# Designing an antibody Fv against an SseB N-terminal domain protein

The target is an SseB protein N-terminal domain-containing protein from Eubacteriales.

Target sequence: MFKDLFKKKEVVDNNINFDVLVEKVKKMPFKEGQNFLWKETFSLDKWNFITKPVMDINDPRPFIGEVEGKGWMYVFTDGPHARKFGEAQRLVNADGSINTIAMEPAKAVEWLCKWEESGVYGIMFNAGEFCWFAPIANLKPIMEYLNGGNA

Starting heavy chain (HC) and light chain (LC), each numbered sequentially: VH: QVHLVQSGAEVKEPGSSVTVSCKASGGIFIFYAVSWVRQAPGQGLEWMGGIEPFHKTATSAQRFQGRVTFTADESTTTVYMDLSSLRSDDTAVYYCARHPSLKNMQPKPTSDDDLPSWGQGTLVTVSS VL: EIVMTQSPATLSLSSGERATLSCRASRSIGDELAWYQQKPGQAPRLLIYDASNRATGFSARFAGSGSGTEFTLTISSLQSEDSAIYYCQQDRYYLEWTFGQGTKVEIK

Co-folded model of the target and the binder:
Amino acid sequence: MFKDLFKKKEVVDNNINFDVLVEKVKKMPFKEGQNFLWKETFSLDKWNFITKPVMDINDPRPFIGEVEGKGWMYVFTDGPHARKFGEAQRLVNADGSINTIAMEPAKAVEWLCKWEESGVYGIMFNAGEFCWFAPIANLKPIMEYLNGGNA
Amino acid sequence: QVHLVQSGAEVKEPGSSVTVSCKASGGIFIFYAVSWVRQAPGQGLEWMGGIEPFHKTATSAQRFQGRVTFTADESTTTVYMDLSSLRSDDTAVYYCARHPSLKNMQPKPTSDDDLPSWGQGTLVTVSS
Amino acid sequence: EIVMTQSPATLSLSSGERATLSCRASRSIGDELAWYQQKPGQAPRLLIYDASNRATGFSARFAGSGSGTEFTLTISSLQSEDSAIYYCQQDRYYLEWTFGQGTKVEIK
């Protein structure tokens, strides 16, 4: 059962499905919609964090934005979403490519908790019209809730 | 700590409009939606609608459609309720209430800050 | 369009008695029900969320129960400071709140 929560390959491979999913969630009962979206989010193989264009490929730096005076990270379900944001934010390399740090969701949560200690407060998935976001502090509780799935 | 401060009491003529402001302090403004609820003297609570500030998406209760508008200003962390074509039965205390946004994914409250919090209320009196 | 119906409209009891307030939803709302306490001249104060979780600052004398369409708020030993109007409220769908008409609790 728990492996099925994190193995939804079809959802991972189709970014239009996440945009459609976000629109569907708006019409669902609130808690059910939230649980559904986060279940699919944690079922991704990797979370893709956009980085600054790097001078040293051995030490890539995640892009840290600012919302209301607090640090924010931007994460993407797929390359097309990351590219759209990177182009809009001028985070492209000279050749037009985008750099990302890819992590499995569970590792990403532990990594983000360390950034929270350094003043990064929030995370936004697929920044733009179909985004969703959370405080970093909520990610571990969400993950544990989804893994604990039994009442 | 989350704190919602509303604008002061208003006395209005029938047919005019009123704007009530609700300034939020504490927390991250885009994590929350704001609902508006009114209460006529001696009556119950009536939900009027609300706004999600990040995309400025607003919903109005059916009975107020065409008369109420909700707006938000992220730079001042303030939301506004504008009610037009005022009638004597619009005399009420108007409350703003802050609660998690659909975009701020909280399948279960993790602290009291994730629970709804309310402004102090704004009395709007529509004279006869 | 979910209608919330509270009963009774008024509950007059002596101090120390057990108060039982009922709330019915016109269709299932799962456990997505809140109870609010409102005293004269004050904003509503969240008392119970998700049908049974007590908010910080309220005595264990307050207990919420129920799911689906039938919900109950119980005050196990009524105190003078509990005199107020109590509202149930559903938040099943985003930005689509409805409130019950309220139950006034008063001490004889």

All structures and binding effects described here are computed predictions, and none has been measured.

## The CDR3 loops and their neighbors

HC Lys103, in CDR-H3, lies against target Phe133 and hydrogen-bonds to the backbone of Cys131 and Phe133. LC Arg92, in CDR-L3, touches target Pro29 and forms a salt bridge with target Glu32. Hypothetically, would HC Lys103Phe with LC Arg92Tyr make binding worse or better?

Far better, by prediction, and this variant becomes the parent. Phe103 keeps the backbone bond to Phe133 and reaches target Val22, Val25, Lys26, Leu37 and Trp132. This largely hydrophobic pocket between helices and a strand probably suits a ring better than a charge. Tyr92 loses the salt bridge but still covers Pro29, and its share of the gain cannot be separated.

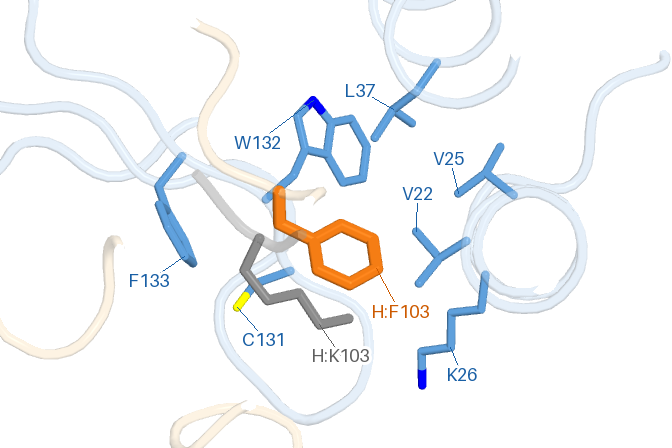
HC Lys103Phe near target Val22, Val25, Leu37, Trp132 and Phe133, with the old side chain gray, the new one orange and target residues blue. Each close-up shows one of several predicted models, with close polar atoms joined by dashes; only those that persist from model to model count as bonds in the text.

In CDR-H2, HC Phe54 rests on target Met124 and Cys131. LC Glu32 pairs with target Lys31, LC Tyr94 touches target Phe30, and LC Glu96 has no lasting contact. Should HC Phe54Ile and LC Glu32Asp, Tyr94Gln and Glu96Leu go into the affinity-maturation round?

Yes; they are predicted to boost binding, and all four join the parent. Ile54 trades Met124 for target Phe133, while Asp32 and Gln94 keep their predecessors' partners and Leu96 still lacks one. HC Met105 also gains target Phe42 and Phe125. Improved hydrophobic packing may explain the result, but no single mutation can be credited.

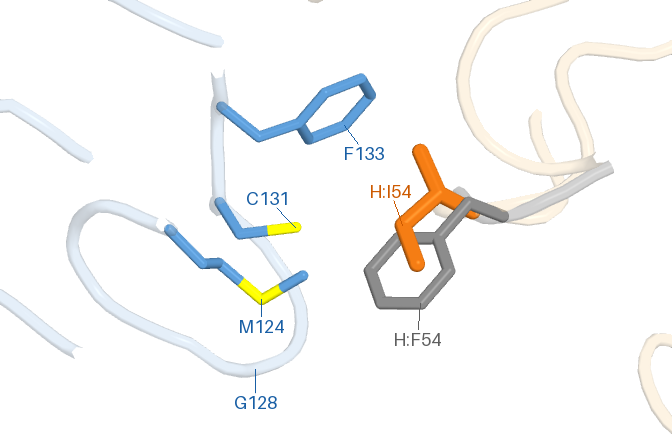
HC Phe54Ile beside target Met124, Cys131 and Phe133.

## CDR-H1 and the surrounding contacts

HC Ile28 lies across target Glu68, Lys70 and Tyr121, whereas HC Ser101 only grazes target Phe30, Gln34 and Phe133. Would HC Ile28Gly with Ser101Asn likely compromise the hold on the target?

Unlikely; the predicted hold stays about the same, and the parent is kept. Gly28 merely brushes Glu68, and Asn101 is as loosely engaged as serine. The Ile28 side chain seems to contribute little, unless new contacts by its neighbors make up for it.

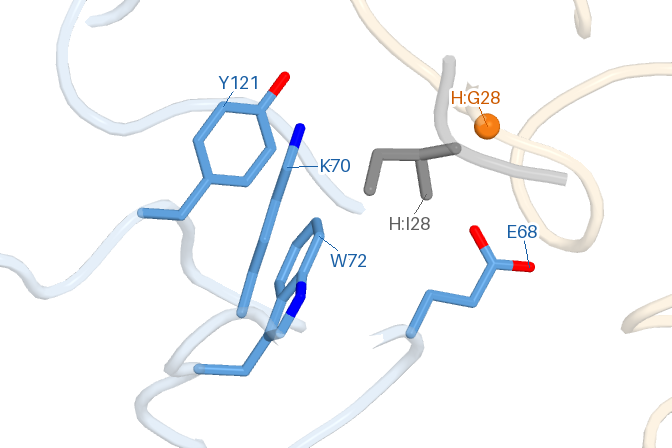
HC Ile28Gly near target Glu68, Lys70 and Tyr121.

HC Phe31 nestles among target Trp72, Tyr121, Phe133 and Pro135, and HC Ser101 remains marginal. HC Pro107 touches target Trp38 and Ile142, while LC Tyr93 covers target Lys27, Met28 and Pro29. Would HC Phe31Tyr, Ser101Gly and Pro107Lys, together with LC Tyr93Ile, strengthen the grip?

No, the modelled grip is much weaker, so the parent stays. Tyr31 keeps the same partners and Gly101 does little, but Lys107 loses Trp38 and Ile93 hardly reaches the target. Lost packing could be responsible, as could a hydroxyl placed in the nonpolar surroundings of position 31.

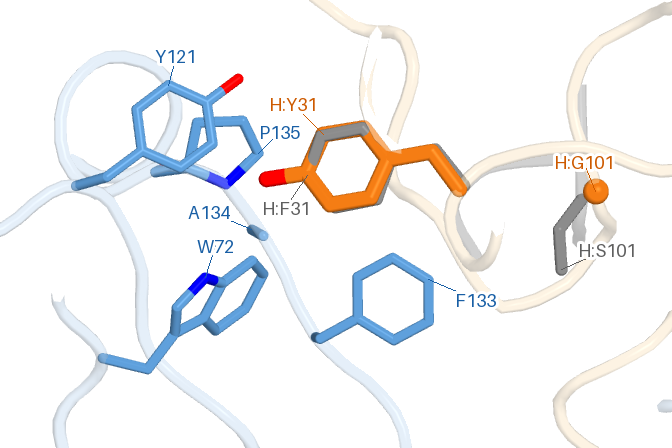
HC Phe31Tyr and Ser101Gly, shown with target Trp72, Tyr121, Phe133 and Pro135.

## The CDR-H3 pocket and the light-chain contacts

HC Phe103 occupies the pocket lined by target Val22, Val25, Leu37 and Trp132, and LC Asp32 forms a salt bridge with target Lys31. In which direction does HC Phe103Trp with LC Asp32Arg push binding?

Nowhere much; predicted binding stays put, as does the parent. Trp103 reproduces the contacts of phenylalanine, suggesting room for a larger ring. Arg32 brings a positive charge near Lys31 but also leans on target Phe30. The salt bridge may be dispensable, although opposing effects could be cancelling.

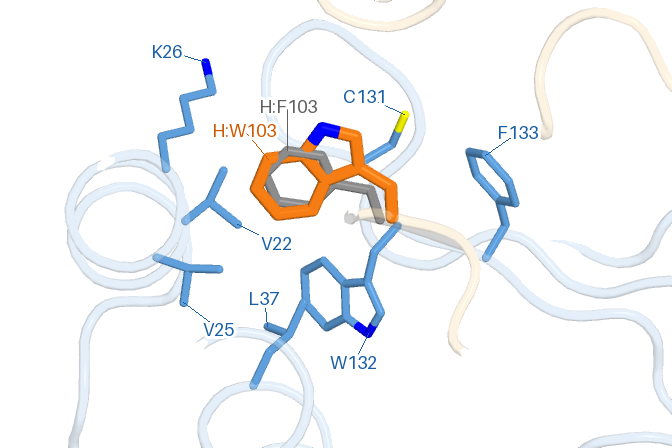
HC Phe103Trp among target Val22, Val25, Leu37, Trp132 and Phe133.

LC Tyr92 sits on target Pro29 and shares a backbone hydrogen bond with target Phe30. Next to it, LC Tyr93 spans target Lys27 through Pro29. How is binding affected by LC Tyr92Asn with Tyr93Arg?

Negatively, in the prediction, and neither is adopted. Asn92 keeps the backbone bond but leaves Pro29. Arg93 still touches Met28 and Pro29 and hydrogen-bonds to the backbone of Lys27. Aromatic rings stack well on proline, and the new polar contact probably cannot replace them.

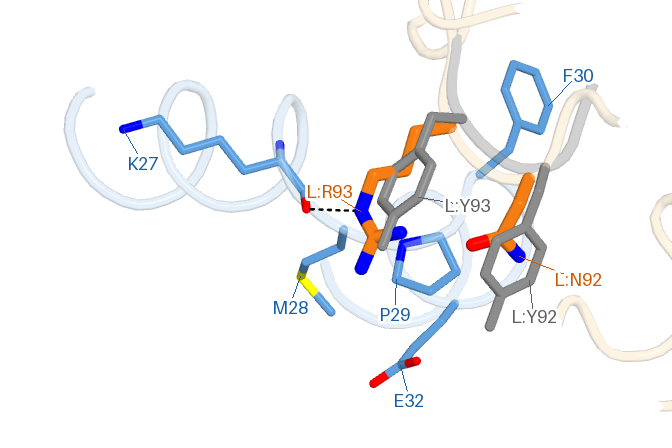
LC Tyr92Asn and Tyr93Arg along target Lys27, Met28, Pro29 and Phe30.

## Across the heavy-chain loops and their light-chain flank

HC Leu102 fits against target Val25, Phe30 and Gln34, with a backbone hydrogen bond to Gln34. HC Phe31 contacts target Trp72, Tyr121, Phe133 and Pro135. Hypothetically, would HC Phe31Tyr with Leu102Trp make this a worse binder or a better one?

Much worse, as modelled, so the parent is unchanged. Tyr31 loses Tyr121. Trp102 settles on target Lys26 and Phe30, giving up Val25 and Gln34, perhaps because it is too bulky for the leucine's place. Both variants carrying Tyr31 fare badly, which casts suspicion on its hydroxyl without isolating it.

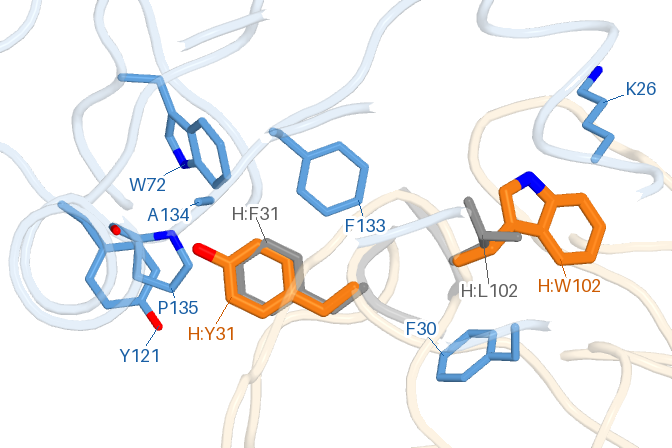
HC Phe31Tyr and Leu102Trp with target Lys26, Phe30, Trp72, Tyr121, Phe133 and Pro135.

HC Phe29 hydrogen-bonds through its backbone to target Glu68, and HC Phe103 fills its pocket beside target Trp132. LC Asp31 and Asp32 both pair with target Lys31. Should HC Phe29Met and Phe103Trp, with LC Asp31Ser and Asp32Thr, go forward for maturation?

They are optional; predicted binding is about the same, and the parent remains. Met29 keeps the backbone bond, and Trp103 again matches phenylalanine's contacts. Ser31 disengages and Thr32 simply touches Lys31. Two salt bridges thus vanish at no evident net cost, perhaps because water competes well for these charges.

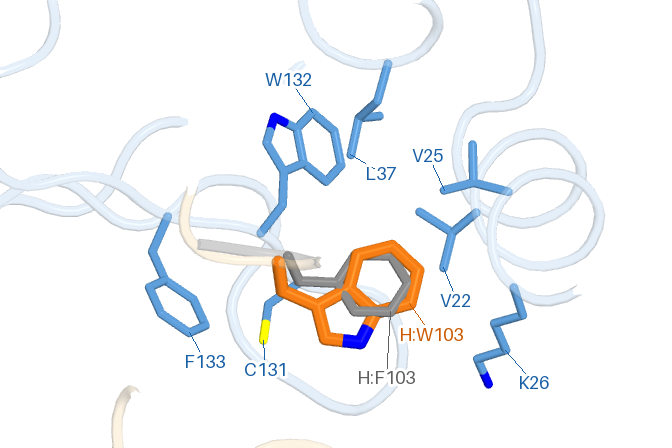
HC Phe103Trp in the pocket formed by target Val22, Val25, Lys26, Leu37 and Trp132.

HC Thr57, in CDR-H2, hydrogen-bonds to target Lys26, while LC Tyr92 covers target Pro29. Would HC Thr57Lys with LC Tyr92Ala likely compromise the binder's hold?

Yes, the computed hold loosens, and both are left out. Lys57 loses the hydrogen bond and only skims Lys26 and target Glu129, a plausible result of placing one lysine near another. Ala92 keeps its backbone bond but cannot reach Pro29. Either loss could matter.

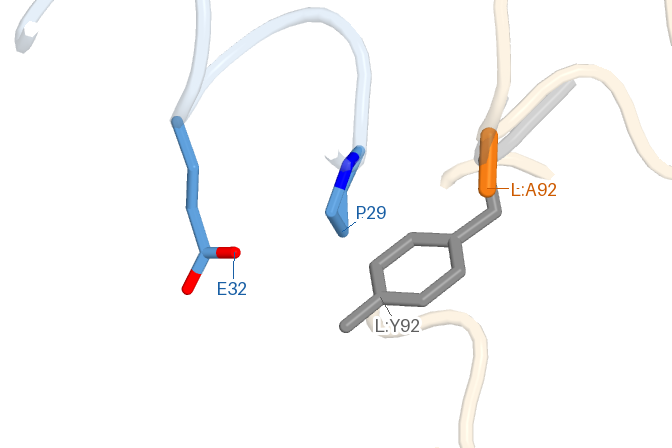
LC Tyr92Ala near target Pro29 and Glu32.

HC Phe31 sits in its cluster of target Trp72, Tyr121, Phe133 and Pro135. HC Gln106 makes only glancing contact with target Gln34, Trp38, Asn138 and Ile142. Would HC Phe31Pro with Gln106Glu strengthen the grip?

No, it is predicted to weaken it greatly, and the parent stands. Glu106 gains a hydrogen bond to Asn138, but Pro31 retains only Phe133. Proline removes the aromatic surface and restricts the backbone, which may unsettle CDR-H1. Every variant that replaces Phe31 has fared far worse, though always with other mutations present.

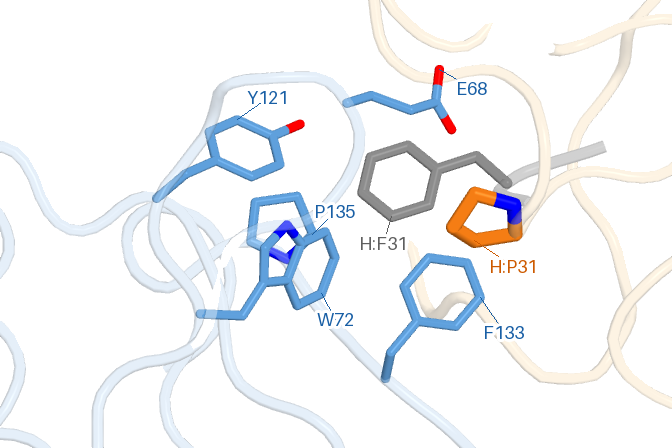
HC Phe31Pro beside target Trp72, Tyr121, Phe133 and Pro135.

HC Ile30 touches target Phe133 and makes a backbone hydrogen bond to target Glu68. HC Pro109, in CDR-H3, has no persistent target contact. Which way does HC Ile30Phe with Pro109Tyr push binding?

Upward, by prediction, making this variant the new parent. The mutated residues' own contacts do not explain it, since HC Phe30 only grazes Glu68 and Phe133, and Tyr109 makes no stable contact. However, HC Gln106 gains a backbone hydrogen bond to target Gln34, and HC Lys108 now rests on target Phe30. Removing the proline may let CDR-H3 settle differently.

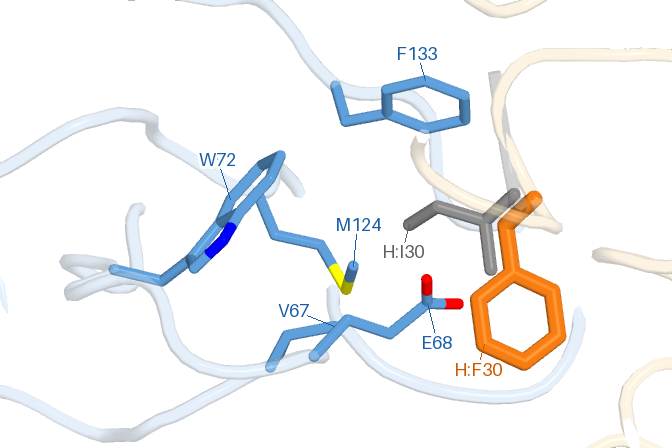
HC Ile30Phe near target Val67, Glu68, Trp72 and Phe133.

HC Ile28 contacts target Glu68, Lys70 and Tyr121, and HC Phe103 contacts target Val22, Val25, Lys26, Leu37 and Trp132. How is binding affected by HC Ile28Trp with Phe103Met?

The predicted effect is negative, so neither enters the parent. Trp28 adds target Trp72, while nearby HC Phe31 loses target Tyr121 and Pro135. Met103 touches target Phe133 but gives up Val25, Lys26 and Leu37. Methionine probably fills the pocket less completely than either aromatic residue, though Trp28 may share the blame.

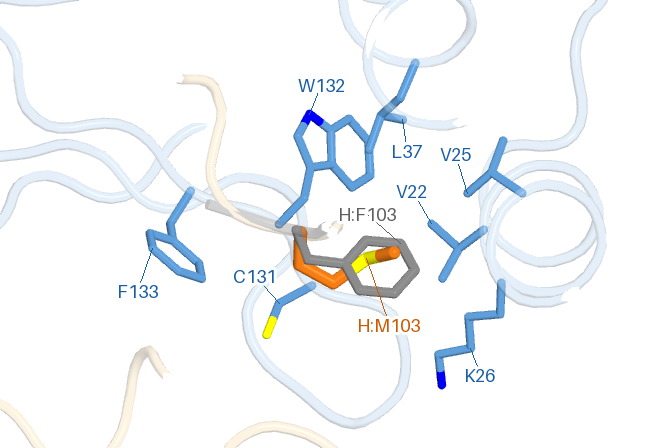
HC Phe103Met among target Val22, Val25, Lys26, Leu37 and Trp132.

## The CDR-H3 tip and CDR-L3

HC Met105 now reaches target Trp38, Phe42, Phe125, Trp132, Phe133, Ala134 and Ile142, with backbone hydrogen bonds to Phe133 and Asn138. HC Gln106 has its backbone bond to target Gln34. Hypothetically, would HC Met105Phe with Gln106Lys make binding worse or better?

Worse, in the model, and the parent is retained. Phe105 touches only target Gln34, Trp38, Ile142 and Tyr145, and the backbone bonds of both positions disappear. Lys106 just brushes Asn138. A flexible methionine can probably thread into a recess that a rigid ring cannot enter.

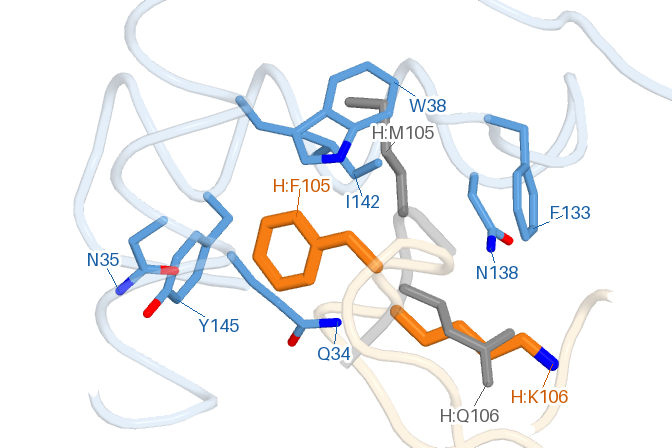
HC Met105Phe and Gln106Lys near target Gln34, Trp38, Asn138, Ile142 and Tyr145.

HC Pro107 lightly touches target Gln34 and Trp38, and LC Tyr92 still lies on target Pro29. Should HC Pro107Ala with LC Tyr92Ser be included in the maturation round?

No; the pair is predicted to undermine binding and is dropped. Ser92 keeps its backbone bond but loses Pro29, as asparagine and alanine did. Ala107 meets target Pro141, while HC Met105 withdraws from target Phe125, Trp132 and Phe133. Pro107 may therefore help position Met105, although the two mutations are not tested apart.

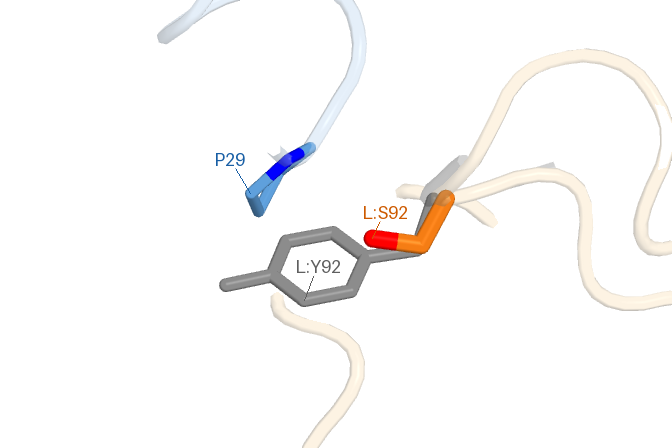
LC Tyr92Ser beside target Pro29.

## What this target wants from a binder

The best design is the last parent, predicted to bind far better than the start. It carries HC Ile30Phe, Phe54Ile, Lys103Phe and Pro109Tyr, with LC Glu32Asp, Arg92Tyr, Tyr94Gln and Glu96Leu.

Final sequence: VH: QVHLVQSGAEVKEPGSSVTVSCKASGGIFFFYAVSWVRQAPGQGLEWMGGIEPIHKTATSAQRFQGRVTFTADESTTTVYMDLSSLRSDDTAVYYCARHPSLFNMQPKYTSDDDLPSWGQGTLVTVSS VL: EIVMTQSPATLSLSSGERATLSCRASRSIGDDLAWYQQKPGQAPRLLIYDASNRATGFSARFAGSGSGTEFTLTISSLQSEDSAIYYCQQDYYQLLWTFGQGTKVEIK

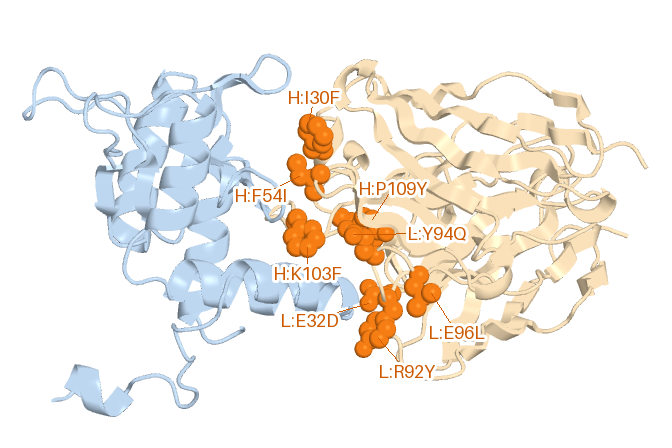
The whole final complex, with the target pale blue, the binder pale orange and side chains that differ from the start as orange spheres.

Because the mutations come in groups, lessons about single positions are inferences. The predictions favor a hydrophobic CDR-H3, with Phe or Trp at HC 103 in the pocket beside target Trp132, a flexible Met at HC 105 reaching toward target Phe42 and Phe125, and Leu at HC 102. The backbone of this loop pairs with target Phe133. On either side, they favor Phe at HC 31 among target Trp72, Tyr121 and Pro135, and tyrosines at LC 92 and 93 over target Pro29.

The side chains at HC 28 and 29 and the salt bridges from LC 31 and 32 to target Lys31 appear more negotiable. The predictions argue against Tyr or Pro at HC 31, a bulky ring at HC 102 or 105, Met at HC 103 and small side chains at LC 92, and they suggest caution in replacing HC Thr57 or Pro107.